The target was a cupin domain-containing protein from Chloroflexota, and the sequence used here may represent just one domain of it. The binding site lay mostly across its beta strands, where leucine, valine and phenylalanine side chains formed a greasy surface interspersed with polar and charged groups.

Target sequence: MQAFGDYTVVSHHEFPECSLRVLRLEPGQEVAPHYHAHCAQSYLALDGSVEVRVGEVRTVLAPGQAQRVPTGQVHGIRPVGGPATVLSVSVPPLRADDHFPIGAATGEVVSRE

The starting design was an 88-residue minibinder: DEEEEEEEVEEFMEELAELERSPDVTEESIEEIAERVPRRIVAKAVVKLLEYADDFNGKIQAFIKFFVKYLDRYDRRRRRRRRRRRRR

All structures and outcomes here were computed rather than measured, with each effect judged by comparing how predicted interfaces scored.

The binder met the target with its third and fourth helices and the loop between them. Helix 3 lay against the target's Phe15, Cys18, Val89 and Val91, while helix 4 covered the target's His13, Val22, Leu44 and Leu46. The loop made backbone hydrogen bonds to the target's Gly64 and Ala66. Each mutant was built from the current lead, meaning the best design up to that point, and every substitution was in the binder.

The first mutant changed Ala43 to Met and was a far poorer predicted binder than the starting design. Ala43, in helix 3, had rested its methyl group against the target's Phe15. With methionine there, the binder could not be placed on the target with confidence. A plausible reading is that the helix sat too close to the aromatic ring to admit a long side chain, even a flexible, hydrophobic one.

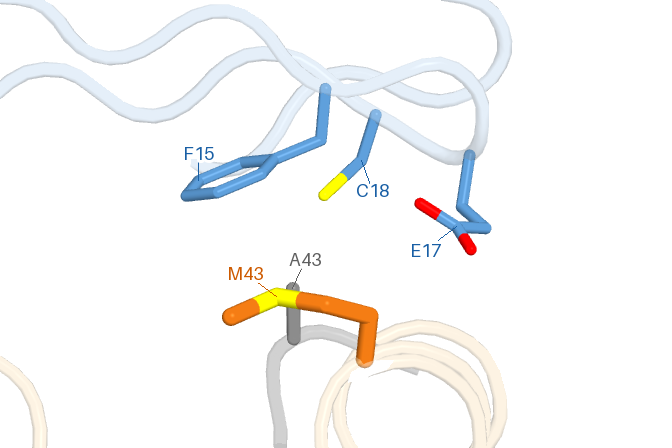
Ala43 to Met, with the old side chain in gray, the new one in orange, and the target's Phe15, Glu17 and Cys18 in blue. Each close-up shows one of several predicted models, with close polar atoms joined by dashes; the text follows the consensus of the predictions, so the two can differ.

Changing Leu71 to Thr also ranked far worse. This helix 4 leucine had lain against the target's His13 and Phe15, and the mutant had no reliable docked arrangement. Threonine is shorter, more polar and less comfortable in a helix, so it probably could not cover the two rings as leucine had.

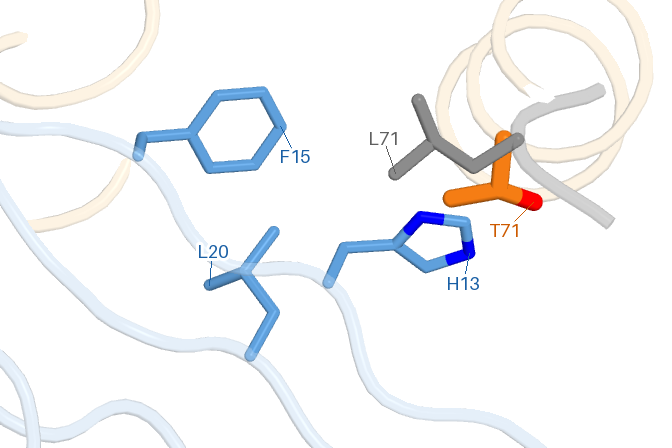
Leu71 to Thr, shown with the target's His13, Phe15 and Leu20.

The substitution of Lys65 to Pro was strongly disfavored by the calculation. From helix 4, the lysine had leaned on the target's Leu46 and formed a salt bridge with its Asp47. Proline has no charge and no backbone amide hydrogen, so it may have both removed the ion pair and distorted the helix. No trustworthy complex emerged to distinguish these effects.

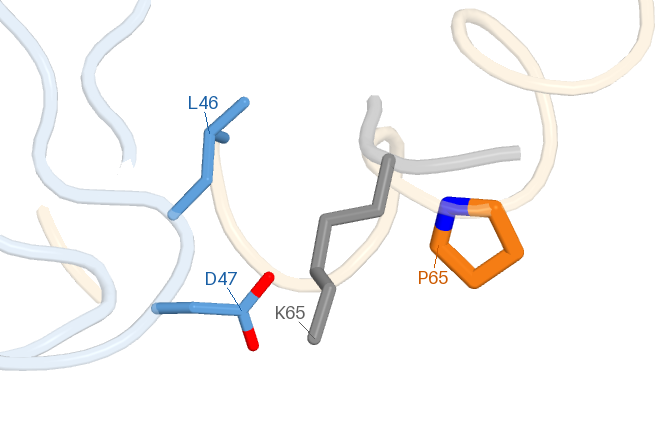
Lys65 to Pro beside the target's Leu46 and Asp47, with the mutant laid onto the earlier design's pose.

A mutant carrying Asp72 to Asn was far inferior by the score. Asp72, also in helix 4, had hydrogen-bonded to the target's Ser11 and His13, and without it the binder's placement became uncertain. Asparagine is almost the same size, but it is neutral and trades an accepting oxygen for a donating amide group. That suggests the charge or the hydrogen-bonding pattern mattered here.

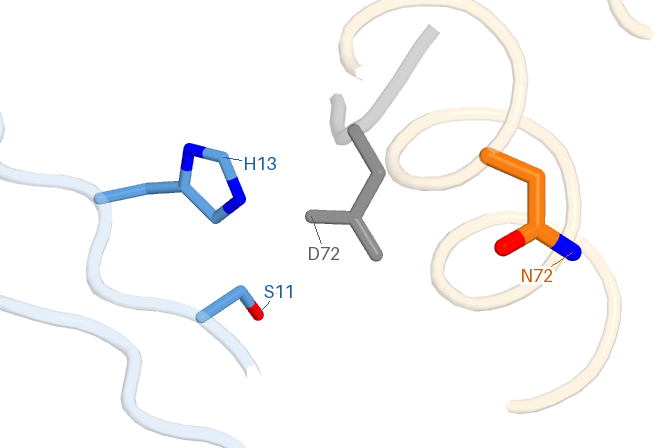
Asp72 to Asn near the target's Ser11 and His13, with the mutant superimposed on the earlier design's pose.

In helix 3, Val47 to Ile gave a much poorer predicted binder. The valine had nestled against the target's Cys18 and Val91, whereas the mutant found no convincing position. Isoleucine adds only one carbon and keeps the same chemistry, so a tight fit is the likeliest explanation, although the contacts alone did not account for so large a drop.

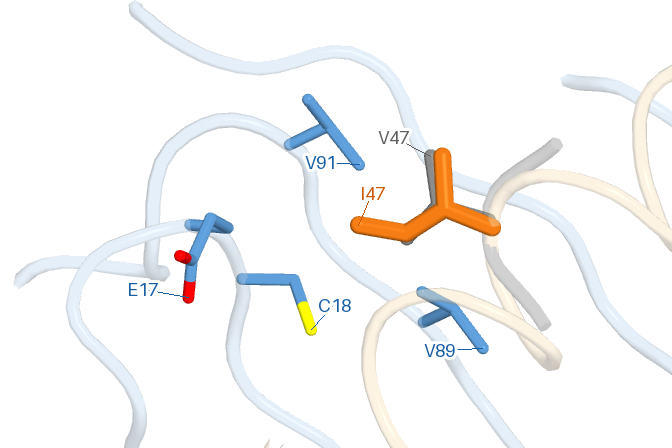
Val47 to Ile among the target's Glu17, Cys18, Val89 and Val91.

The next mutant combined Arg39 to Ile with Lys65 to Ser, and it ranked far worse. Arg39 in helix 3 had lain along the target's Phe15, and Lys65 had reached the target's Leu46 and Asp47. Arginine and lysine have long hydrocarbon stems that can pack like hydrophobic residues, and the replacements may have lacked that reach. The predicted complex was unreliable, and neither substitution could be blamed individually.

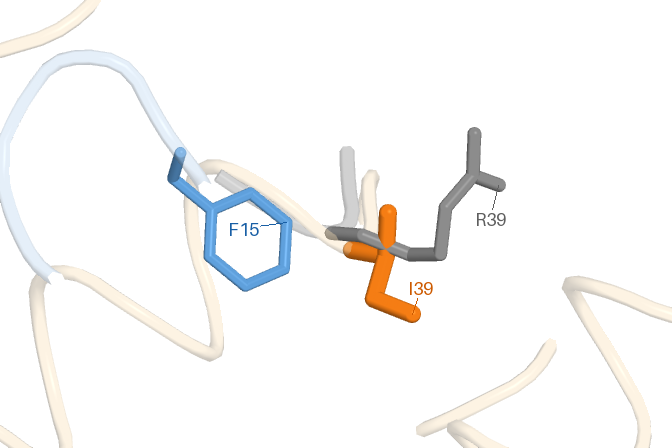
Arg39 to Ile next to the target's Phe15.

Pairing Ala43 to Gly with Leu71 to Phe was disfavored by the calculation. Phe71 still met the target's His13 and Phe15, but Gly43 only grazed the target's Phe15, Glu17 and Cys18. Helix 3 picked up contacts through Val42 and Val46, along with a hydrogen bond from Arg39 to the backbone of the target's Glu14. Meanwhile, Asp54 lost its backbone hydrogen bond to the target's Ala66, and Lys65 lost its salt bridge. The binder may have shifted, gaining at one end of the site at the expense of the other. The starting design remained the current lead.

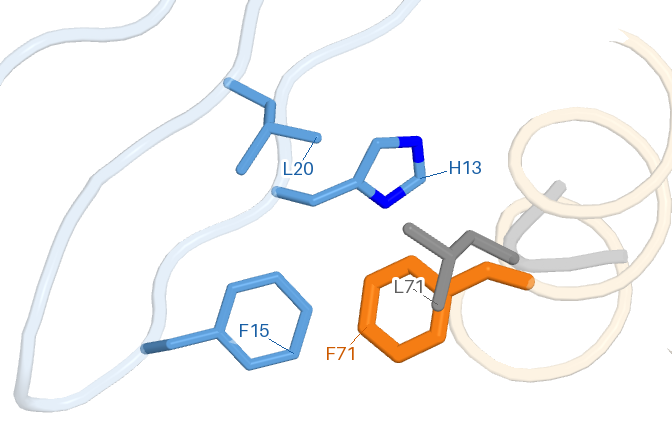
Leu71 to Phe, with the target's His13, Phe15 and Leu20.

Changing Gln61 to Leu produced a better predicted binder. In helix 4, the glutamine had sat against the target's Pro63 and Gly64. Leucine kept both contacts and also reached the target's Leu46. Replacing a polar amide with hydrocarbon probably suited this nonpolar corner and extended the hydrophobic interface. This mutant became the current lead, and Leu61 was carried forward.

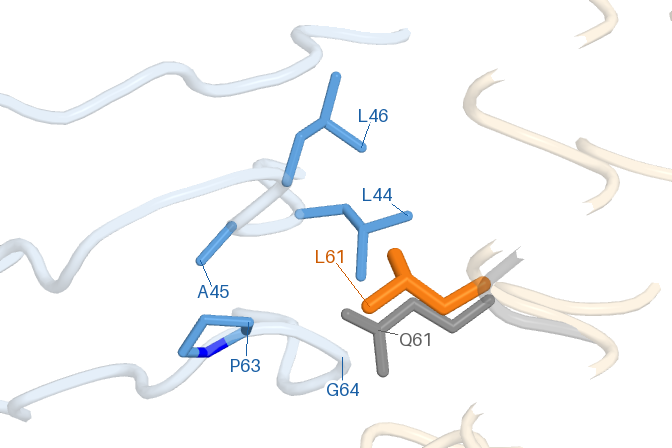
Gln61 to Leu, with the target's Leu44, Ala45, Leu46, Pro63 and Gly64.

On that background, Arg40 to Asn ranked about the same. In the current lead, this helix 3 arginine touched the target's Pro16 and Glu17 and formed a salt bridge with the latter. Asparagine merely brushed the target's Phe15, but the binder's Lys44 now paired with the target's Glu17. The neighboring positive charge may have made up for the loss. The substitution was not kept.

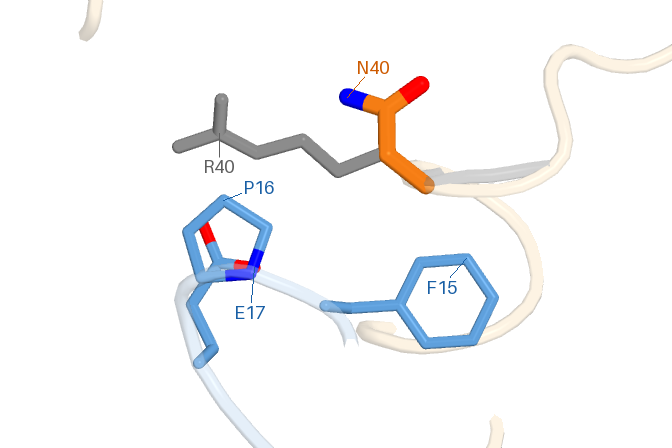
Arg40 to Asn beside the target's Phe15, Pro16 and Glu17.

The Val68 to Ser mutant was inferior to the current lead by the score. Valine had pressed from helix 4 onto the target's Val22, while serine made only glancing contact with the target's Ser11, Val22, Leu46 and Leu87. A small hydroxyl-bearing side chain probably left this largely hydrophobic spot underfilled.

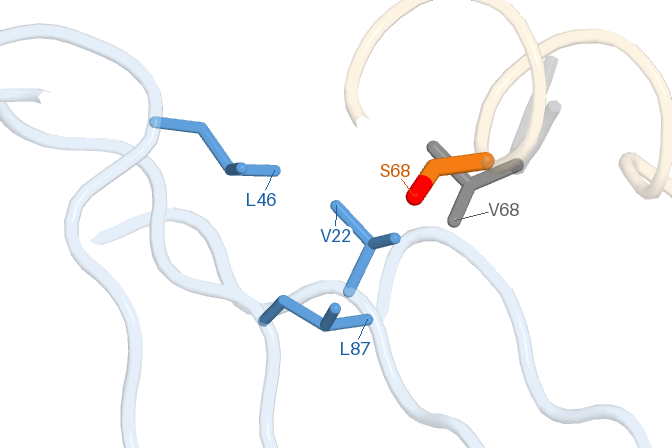
Val68 to Ser, shown with the target's Val22, Leu46 and Leu87.

Together, Leu50 to Phe and Asp75 to Glu left the ranking essentially unchanged. In helix 3, Phe50 retained leucine's contacts with the target's Ser42 and Val89 and its backbone hydrogen bond to the target's Arg68, and it added the target's Leu44 and Ala66. In helix 4, Glu75 still touched the target's His13 but lost the hydrogen bond that aspartate had made to it. A gain and a loss may have cancelled, or both may have been unimportant. Neither substitution was retained.

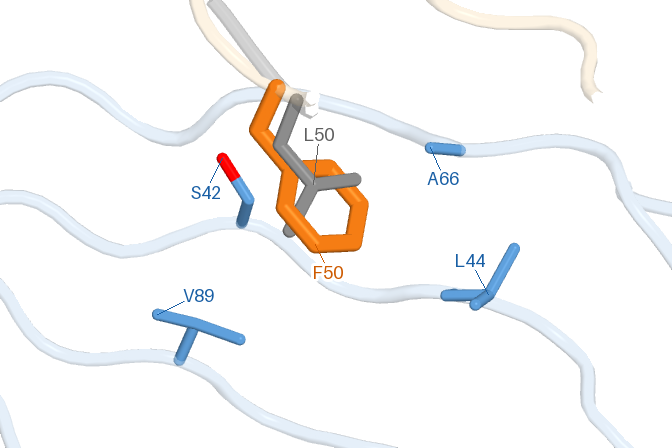
Leu50 to Phe among the target's Ser42, Leu44, Ala66 and Val89.

In the connecting loop, Phe56 to Lys made a poorer predicted binder. Phenylalanine had covered the target's Leu44 while its backbone hydrogen-bonded to the target's Gly64. Lysine kept no consistent contact at all. The binder's Leu50 now reached the target's Leu44, but Arg40 lost its links to the target's Pro16 and Glu17, and Val47 parted from the target's Val91. The ring therefore seemed to anchor the loop and help seat helix 3 as well.

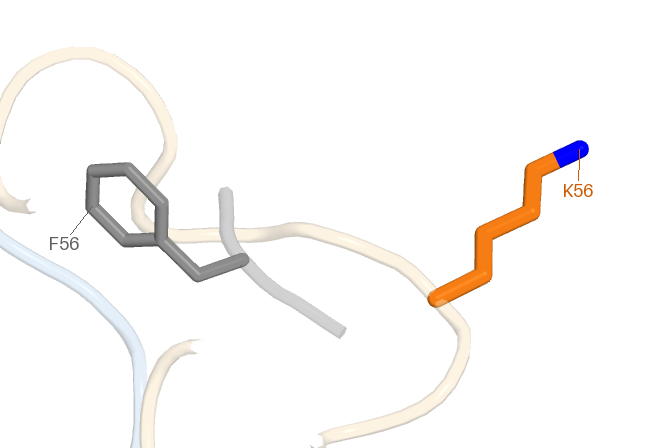
Phe56 to Lys, with the earlier binder laid onto the new pose.

A mutant with both Val46 to Ile and Arg88 to Gln was favored by the calculation. Position 46, in helix 3, only skimmed the target's Val89 with either side chain. Position 88, at the binder's C terminus, had no persistent target contact before or after. The contacts did not explain the gain, and neither substitution was tested alone. Both joined Leu61 in the current lead.

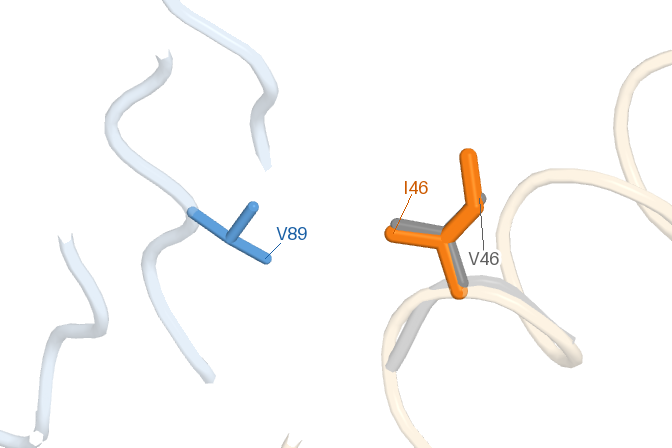
Val46 to Ile near the target's Val89.

Combining Asp54 to Thr with Arg80 to Leu gave a design roughly level with the current lead by the score. Thr54 lost aspartate's packing against the target's Ala66 but preserved the backbone hydrogen bond to it, an interaction that does not directly involve the side chain. Position 80, in helix 4, made no lasting contact in either form. The current lead stayed as it was.

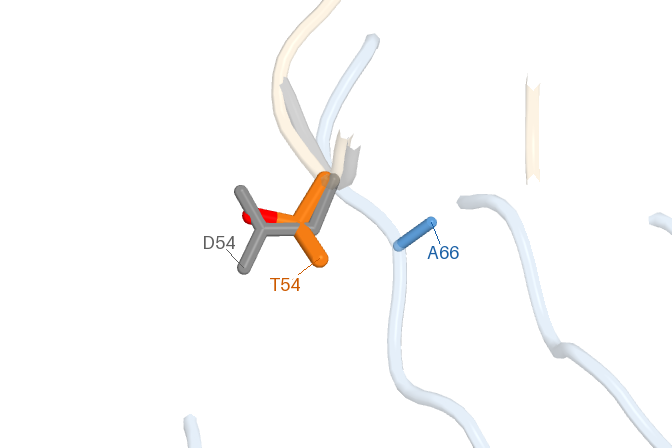
Asp54 to Thr beside the target's Ala66.

Introducing Leu50 to Lys along with Ile64 to Lys was heavily disfavored by the calculation. Leu50 had rested on the target's Ser42 and Val89, and Ile64 in helix 4 on the target's Leu44. The mutant could not be docked with any certainty. Burying charges on this surface would be expected to cost a great deal, and Lys50 might also have been repelled by the target's Arg68, though the two substitutions could not be separated.

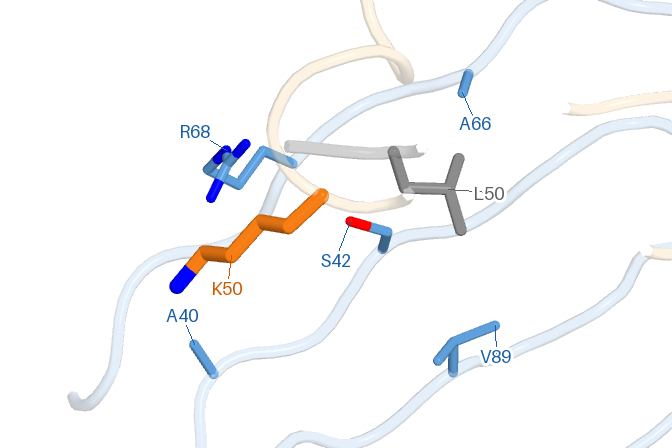
Leu50 to Lys with the target's Ala40, Ser42, Ala66, Arg68 and Val89, the mutant overlaid on the earlier design's pose.

With Lys44 to Tyr and Leu71 to Arg, the design ranked far worse. Tyr44 in helix 3 lay against the target's Glu17, as lysine had, but Arg71 gave up leucine's contacts with the target's His13 and Phe15 and formed no stable new ones. Alongside the earlier threonine result, this pointed to lost hydrophobic packing at position 71, although a contribution from Tyr44 could not be excluded.

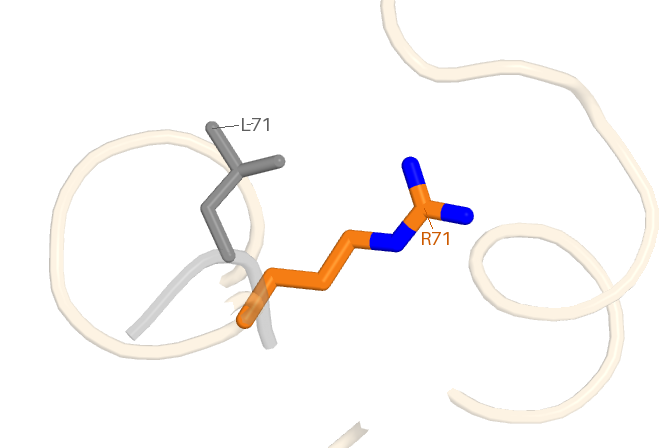
Leu71 to Arg, with the earlier binder superimposed on the new pose.

The best design overall carried Gln61 to Leu, Val46 to Ile and Arg88 to Gln. It was a far better predicted binder than the starting design, and its interface was modelled with confidence.

Final sequence: DEEEEEEEVEEFMEELAELERSPDVTEESIEEIAERVPRRIVAKAIVKLLEYADDFNGKILAFIKFFVKYLDRYDRRRRRRRRRRRRQ

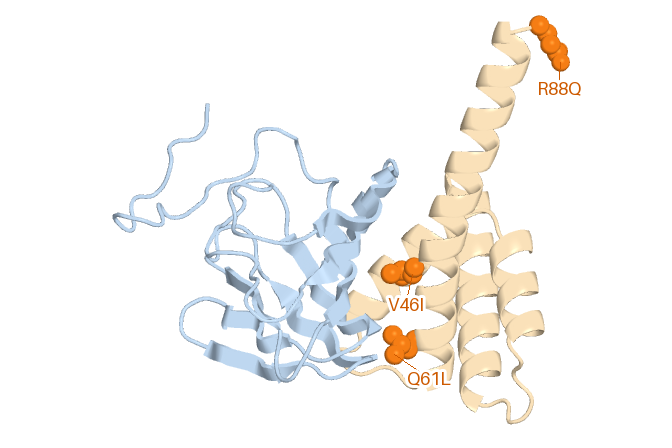
The whole final complex, with the target in pale blue, the binder in pale orange, and the side chains that differ from the start as orange spheres.

Against this target, the predictions favored a closely fitted hydrophobic face spread over two helices and their loop. On helix 3, that meant a small Ala43 against the target's Phe15, a compact Val47 against its Cys18 and Val91, and a larger nonpolar residue at position 50. The binder's Phe56 and Ile64 covered the target's Leu44. Along helix 4, Leu61 reached the target's Leu46 and Pro63, Val68 met its Val22, and Leu71 covered its His13 and Phe15. Ile46 and Gln88 were favored as a pair, for no evident structural reason.

Around that face, the predictions favored aspartate at binder position 72 near the target's His13, lysine at position 65 opposite the target's Asp47, and a loop backbone able to hydrogen-bond with the target's Gly64 and Ala66. Binder positions 40, 54, 75 and 80 appeared more forgiving in the mutants tried. The changes to avoid were extra bulk at positions 43 and 47, proline within helix 4, loss of the charge at position 72, and small polar or charged side chains in place of the central hydrophobic ones.